Researcher: Which surface does this minibinder cover on its target, a helix-turn-helix transcriptional regulator from Hyphomicrobiales, or possibly one domain of it?

Target: MGKFKTSRGPEKIANLSLRERECLLWVARGKSSWGIGVILGISENTVNFHIKNVMRKLEVTSRTVAAMKAVEFGIIEL

Starting binder: SEEEEKASEKLIKAGGIYVKDVAEDLDPDQKEGVKEAIKLLEEKGKGDSKHAKKFRKLAKQLRKVLKKIEELEEELEEQ

Co-folded model of the target and the binder:
Amino acid sequence: MGKFKTSRGPEKIANLSLRERECLLWVARGKSSWGIGVILGISENTVNFHIKNVMRKLEVTSRTVAAMKAVEFGIIEL
Amino acid sequence: SEEEEKASEKLIKAGGIYVKDVAEDLDPDQKEGVKEAIKLLEEKGKGDSKHAKKFRKLAKQLRKVLKKIEELEEELEEQ
Repeated sequence: MGKFKTSRGPEKIANLSLRERECLLWVARGKSSWGIGVILGISENTVNFHIKNVMRKLEVTSRTVAAMKAVEFGIIEL
Repeated sequence: SEEEEKASEKLIKAGGIYVKDVAEDLDPDQKEGVKEAIKLLEEKGKGDSKHAKKFRKLAKQLRKVLKKIEELEEELEEQ
């Protein structure tokens, strides 16, 4: 677990929705799912749903790793 | 490469923002995320490039933050 797979092509380059990007930006700022929900005006469960989708798309098992890898690969920008 | 250089610089900048924000919050709910960030930064810090040194410095700063969070948790448990 923890092996990060990257590749070229559409399947391997994550296309994050607007909400997924918003949630991930706040994960990169260290915020909890509850805190992100307060900031964005959505439920904690909805935040968790978006973060799980991001983790699936980026093929990682940690939300913090997802956020940092997304910054590293230029998927999001702080 | 140039692309790898830019990626490392972006991650270093993001790591600095993360350190600042969690150090200001000192929120126990951030503890697991801080531990995960430390592991990632220490992995990037392996080797002897100048980027490796910056990653190790960030990881060290986060370990200080983690220690502060754990001290606050311990004080609360003593009440």

Modeller: It covers a nonpolar patch formed by the target's Val65, Met68, Val71 and Leu78, bordered by Arg29, Gly30, Lys31, the Ser62 to Thr64 stretch and Glu72. The binder's first two helices make the contacts. Every structure and binding effect here is computed, not measured.

Researcher: Is changing the binder's tyrosine 18 to asparagine an upgrade?

Modeller: No, a large predicted downgrade. In the parent sequence, the best design so far, Tyr18 on helix 1 rests against the target's Arg29, Gly30 and Met68. The mutant has no reliable pose, perhaps because a small amide cannot cover that surface.

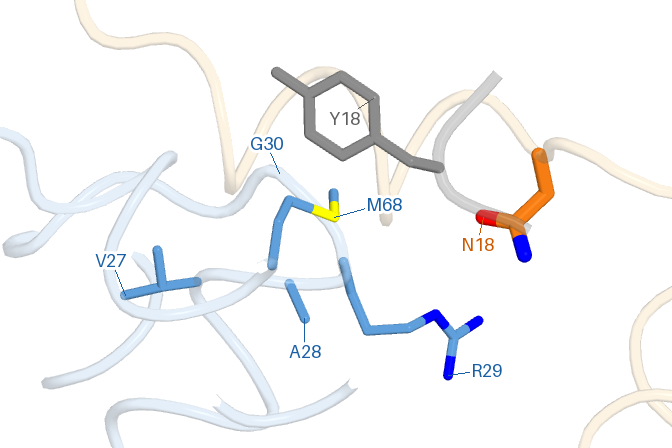
Tyrosine 18 to asparagine, overlaid on the parent's pose near Arg29, Gly30 and Met68, with the old side chain gray, the new orange and target residues blue. Each close-up shows one of several predicted models, with close polar atoms joined by dashes; the text follows the consensus of the predictions, so the two can differ.

Researcher: What's the verdict on alanine 7 to methionine with glutamate 36 to glutamine?

Modeller: Unfavourable, with weaker predicted binding. On helix 1, Met7 keeps alanine's contact with the target's Glu72 and adds Phe73. On helix 2, Gln36 still hydrogen-bonds to the target's Ser62 but loses glutamate's hydrogen bond and packing with Thr64. Either replacement could be responsible.

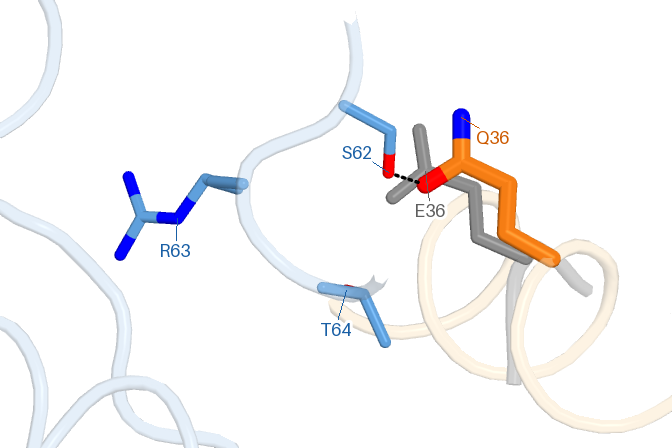
Glutamate 36 to glutamine, beside the target's Ser62, Arg63 and Thr64.

Researcher: Characterise the binding outcome of tyrosine 18 to arginine.

Modeller: Greatly impaired binding is predicted, with no dependable placement on the target. Arginine is long, but it trades the aromatic ring for a positive charge near the target's Arg29, probably a poor exchange.

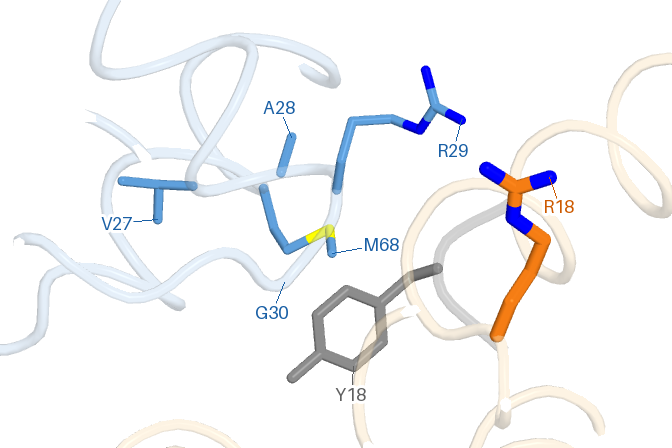
Tyrosine 18 to arginine, overlaid on the parent's pose near Arg29, Gly30 and Met68.

Researcher: What would you expect from tyrosine 18 to glutamate?

Modeller: Expect much weaker binding, again with an uncertain pose. A negative charge might seem to suit the target's Arg29, but neither charge substitutes for tyrosine, suggesting that the ring's packing matters more.

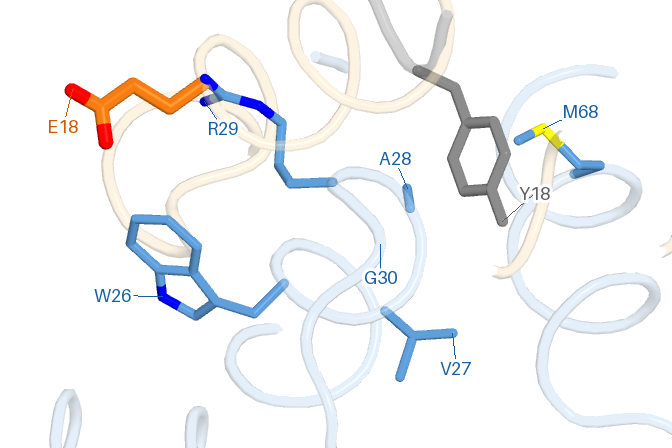
Tyrosine 18 to glutamate, overlaid on the parent's pose near Arg29, Gly30 and Met68.

Researcher: Is alanine 7 to proline an upgrade?

Modeller: No, more of a sidegrade in the predictions. Pro7 touches the target's Glu72 as alanine does. Proline often disrupts helices, but may be tolerated this near the start of one. The parent sequence stays.

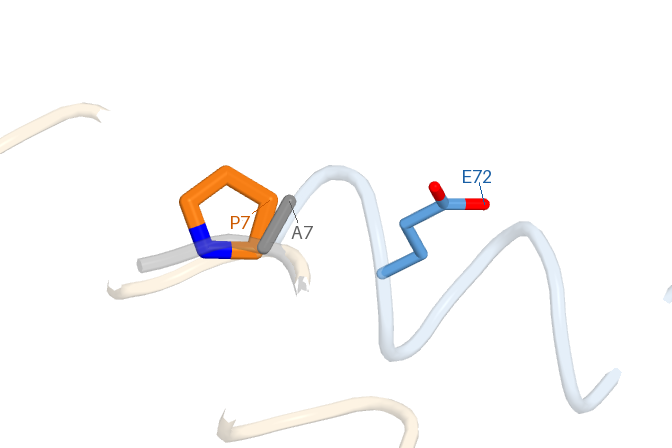
Alanine 7 to proline, beside the target's Glu72.

Researcher: What's the verdict on tyrosine 18 to histidine?

Modeller: Unfavourable, with far weaker predicted binding and no trustworthy pose. Histidine is aromatic, but its smaller, more polar ring apparently cannot replace tyrosine against the target's Gly30 and Met68.

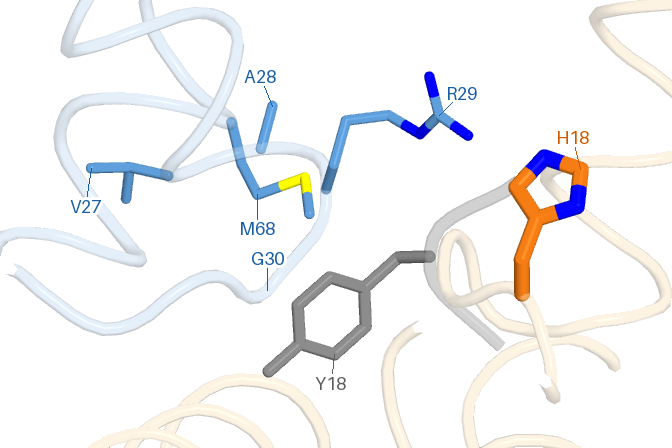
Tyrosine 18 to histidine, overlaid on the parent's pose near Arg29, Gly30 and Met68.

Researcher: Characterise the outcome of glutamate 75 to alanine.

Modeller: Improved binding is predicted, and this mutant becomes the parent sequence. Position 75, on the binder's third helix, makes no consistent target contact with either residue, so contacts don't explain the gain. Alanine may help by stabilising that helix.

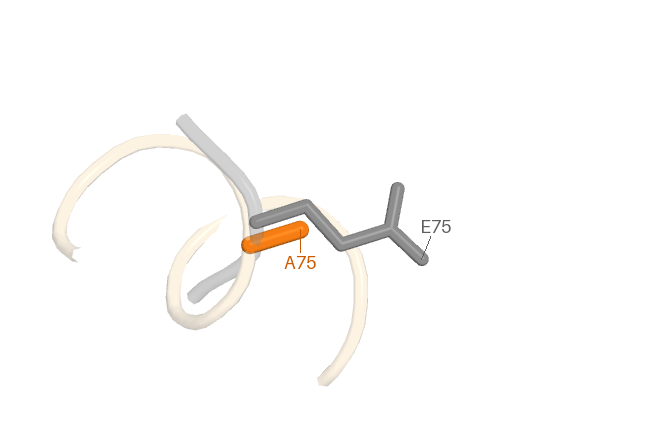
Glutamate 75 to alanine, with no target residue close enough to draw.

Researcher: What would you expect from leucine 11 to threonine?

Modeller: Expect much weaker binding. Leu11, on helix 1, sits against the target's Met68, whereas Thr11 only grazes Val71 and Glu72. The shorter, more polar side chain probably leaves the methionine poorly covered.

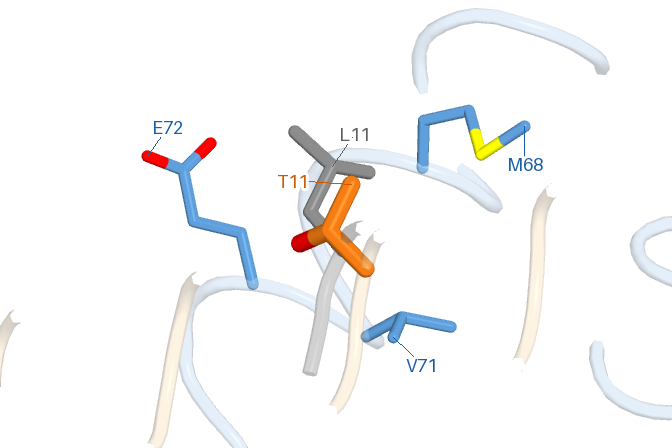
Leucine 11 to threonine, near the target's Met68, Val71 and Glu72.

Researcher: Is alanine 14 to leucine with glutamate 36 to valine an upgrade?

Modeller: No, a large predicted downgrade. On helix 1, Ala14 touches the target's Val71, and Leu14 adds Ala28, Met68 and Leu78. Val36 meets Thr64 but cannot hydrogen-bond to Ser62, and the binder's Tyr18 loses Met68. Crowding, the missing hydrogen bond or both could outweigh the added contacts.

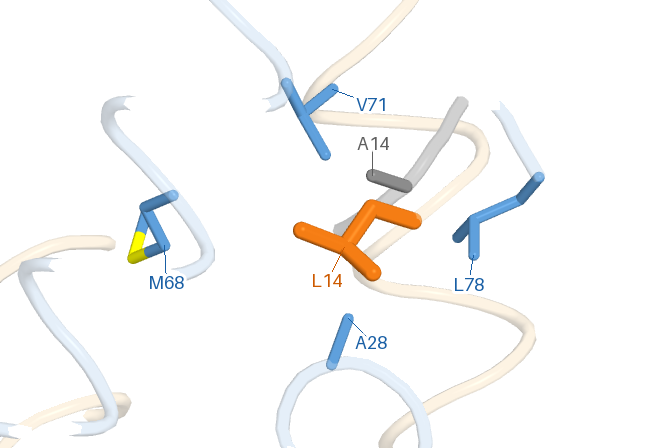
Alanine 14 to leucine, among the target's Ala28, Met68, Val71 and Leu78.

Researcher: What's the verdict on glutamate 36 to tryptophan?

Modeller: Unfavourable, with far weaker predicted binding. Glu36 hydrogen-bonds to and rests on the target's Ser62, while the mutant's pose is unresolved. A bulky indole probably fits this polar spot badly.

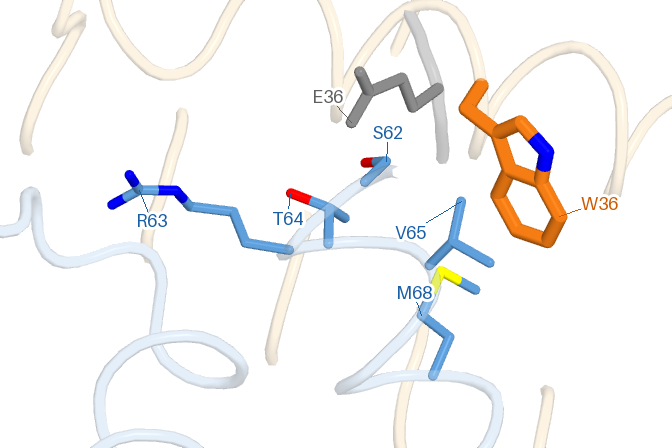
Glutamate 36 to tryptophan, near the target's Ser62, Arg63 and Thr64.

Researcher: Characterise the outcome of leucine 11 to phenylalanine.

Modeller: Greatly impaired binding is predicted. Phe11 keeps the target's Met68 and adds Glu72, so lost contacts don't explain it. Taken with the threonine mutant, this suggests the site needs leucine's size and shape, beyond simple hydrophobicity.

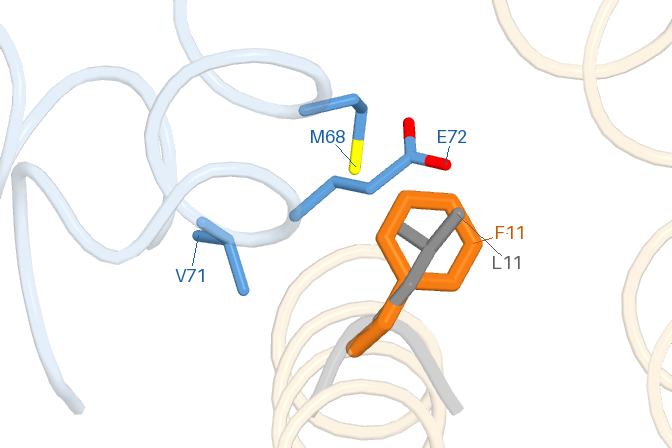
Leucine 11 to phenylalanine, near the target's Met68, Val71 and Glu72.

Researcher: What would you expect from isoleucine 17 to lysine?

Modeller: Expect much weaker binding. Ile17, on helix 1, nestles against the target's Arg29 and Leu78. Lys17 gives up that packing and brings a positive charge close to Arg29, which likely repels it.

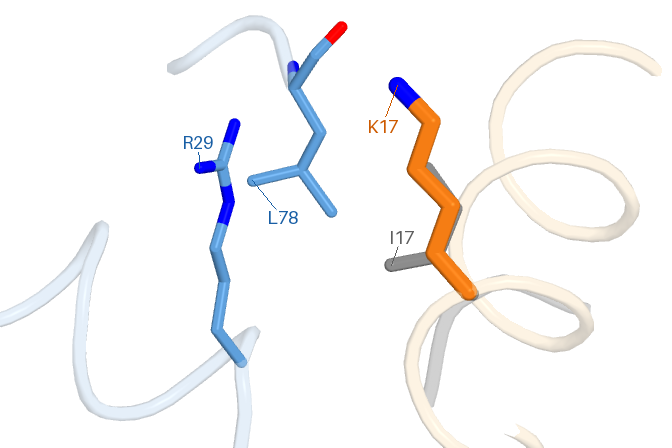
Isoleucine 17 to lysine, beside the target's Arg29 and Leu78.

Researcher: Is glycine 33 to aspartate an upgrade?

Modeller: Yes, a predicted upgrade, and it joins Ala75 in the parent sequence. Gly33, on helix 2, only brushes the target's Thr64. Asp33 lies against Arg63 and forms a salt bridge with it, the likely source of the gain. Other contacts shift too: the binder's Leu11 gains Val71 and Val22 gains Gly30, while Tyr18 loses Met68.

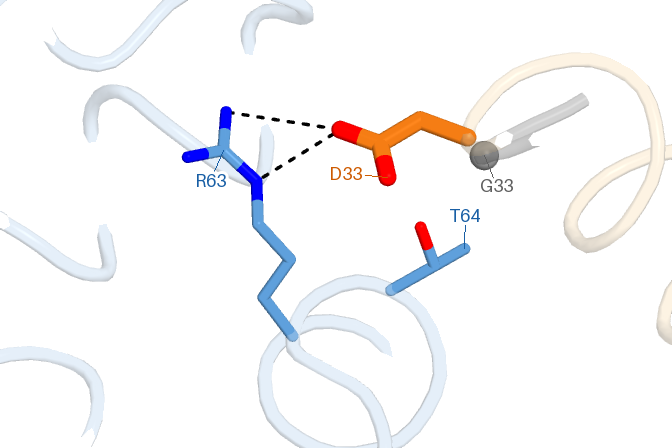
Glycine 33 to aspartate, beside the target's Arg63 and Thr64.

Researcher: What's the verdict on aspartate 21 to tyrosine?

Modeller: Unfavourable, with weaker predicted binding. Both residues lean on the target's Arg29 from helix 1, but only aspartate forms a salt bridge, which packing apparently cannot replace. The binder's Leu11 also loses Val71.

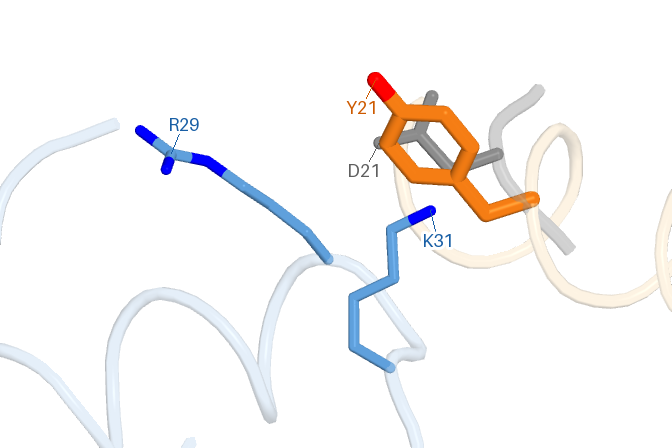
Aspartate 21 to tyrosine, near the target's Arg29 and Lys31.

Researcher: Characterise the outcome of alanine 7 to tyrosine with lysine 44 to histidine.

Modeller: Greatly impaired binding is predicted. Tyr7 keeps the target's Glu72 and adds Phe73. On helix 2, Lys44 forms a salt bridge with Glu72, which the shorter, mostly neutral His44 hardly reaches. The binder's Glu36 also loses its hydrogen bond to Ser62. The broken bridge is a plausible cause, but the two replacements can't be separated.

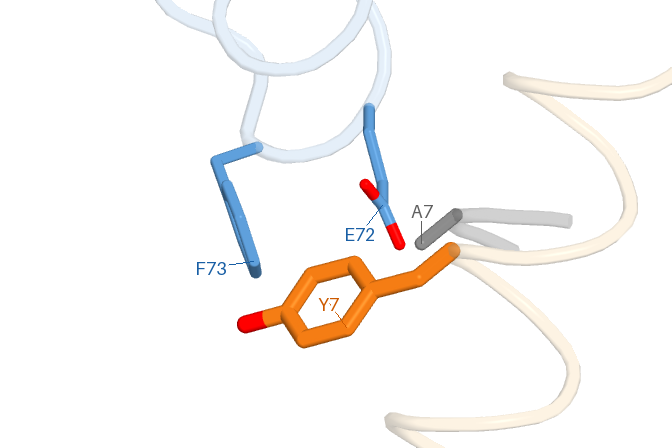
Alanine 7 to tyrosine, beside the target's Glu72 and Phe73.

Researcher: What would you expect from glutamine 30 to leucine with glutamate 36 to aspartate?

Modeller: Expect stronger binding, so both replacements are kept. On helix 2, Gln30 touches the target's Ser32, and Leu30 covers Gly30 as well. Asp36 retains the hydrogen bond to Ser62 and packs there instead of on Thr64. The binder's Tyr18 regains Met68 and Asp33's backbone hydrogen-bonds to Thr64, although Leu11, Ala14 and Val22 lose contacts. The helix may sit more snugly, but neither replacement can be credited alone.

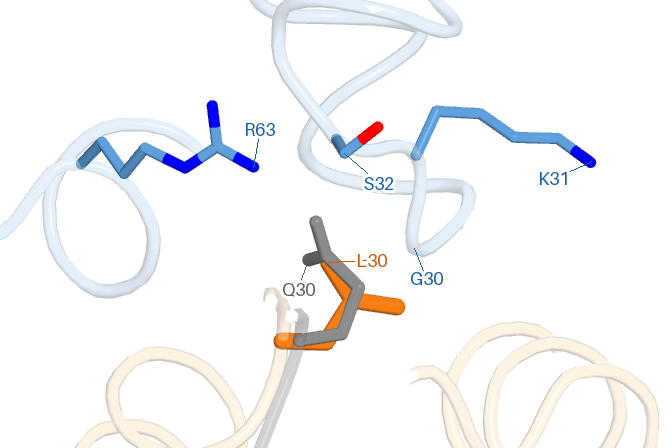
Glutamine 30 to leucine, near the target's Gly30, Lys31, Ser32 and Arg63.

Researcher: Which design comes out best overall?

Modeller: The one carrying Leu30, Asp33, Asp36 and Ala75. Its predicted binding is far better than the starting binder's, with a confidently modelled interface.

Best design: SEEEEKASEKLIKAGGIYVKDVAEDLDPDLKEDVKDAIKLLEEKGKGDSKHAKKFRKLAKQLRKVLKKIEELEEALEEQ

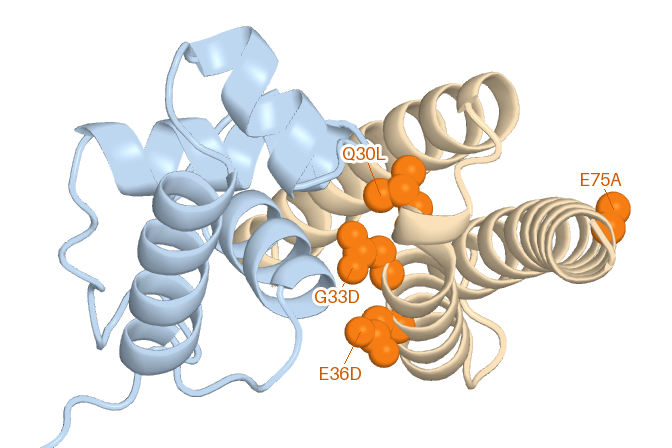
The whole complex, with the target pale blue, the binder pale orange and side chains that differ from the start as orange spheres.

Researcher: What does this target want from a binder?

Modeller: The predictions favour closely fitted packing on helix 1: Leu11 on the target's Met68, Ile17 on Arg29 and Leu78, and Tyr18 on Gly30 and Met68. The binder's Ala14 and Leu40 also cover the nonpolar patch, though neither is varied alone.

Around that core, they favour complementary charges: the binder's Asp21 with the target's Arg29, Asp33 with Arg63, and probably Lys44 with Glu72. Asp25 pairs with the target's Lys31 but is untested. A short acid at binder position 36, hydrogen-bonding to Ser62, does well together with leucine at 30, and alanine is preferred at 75, away from the interface.

They argue against replacing the binder's Tyr18, resizing Leu11, putting positive charge near the target's Arg29, or placing a bulky ring at binder position 36. Larger residues at 7 and 14 add contacts, but appear only in paired mutants that fare worse.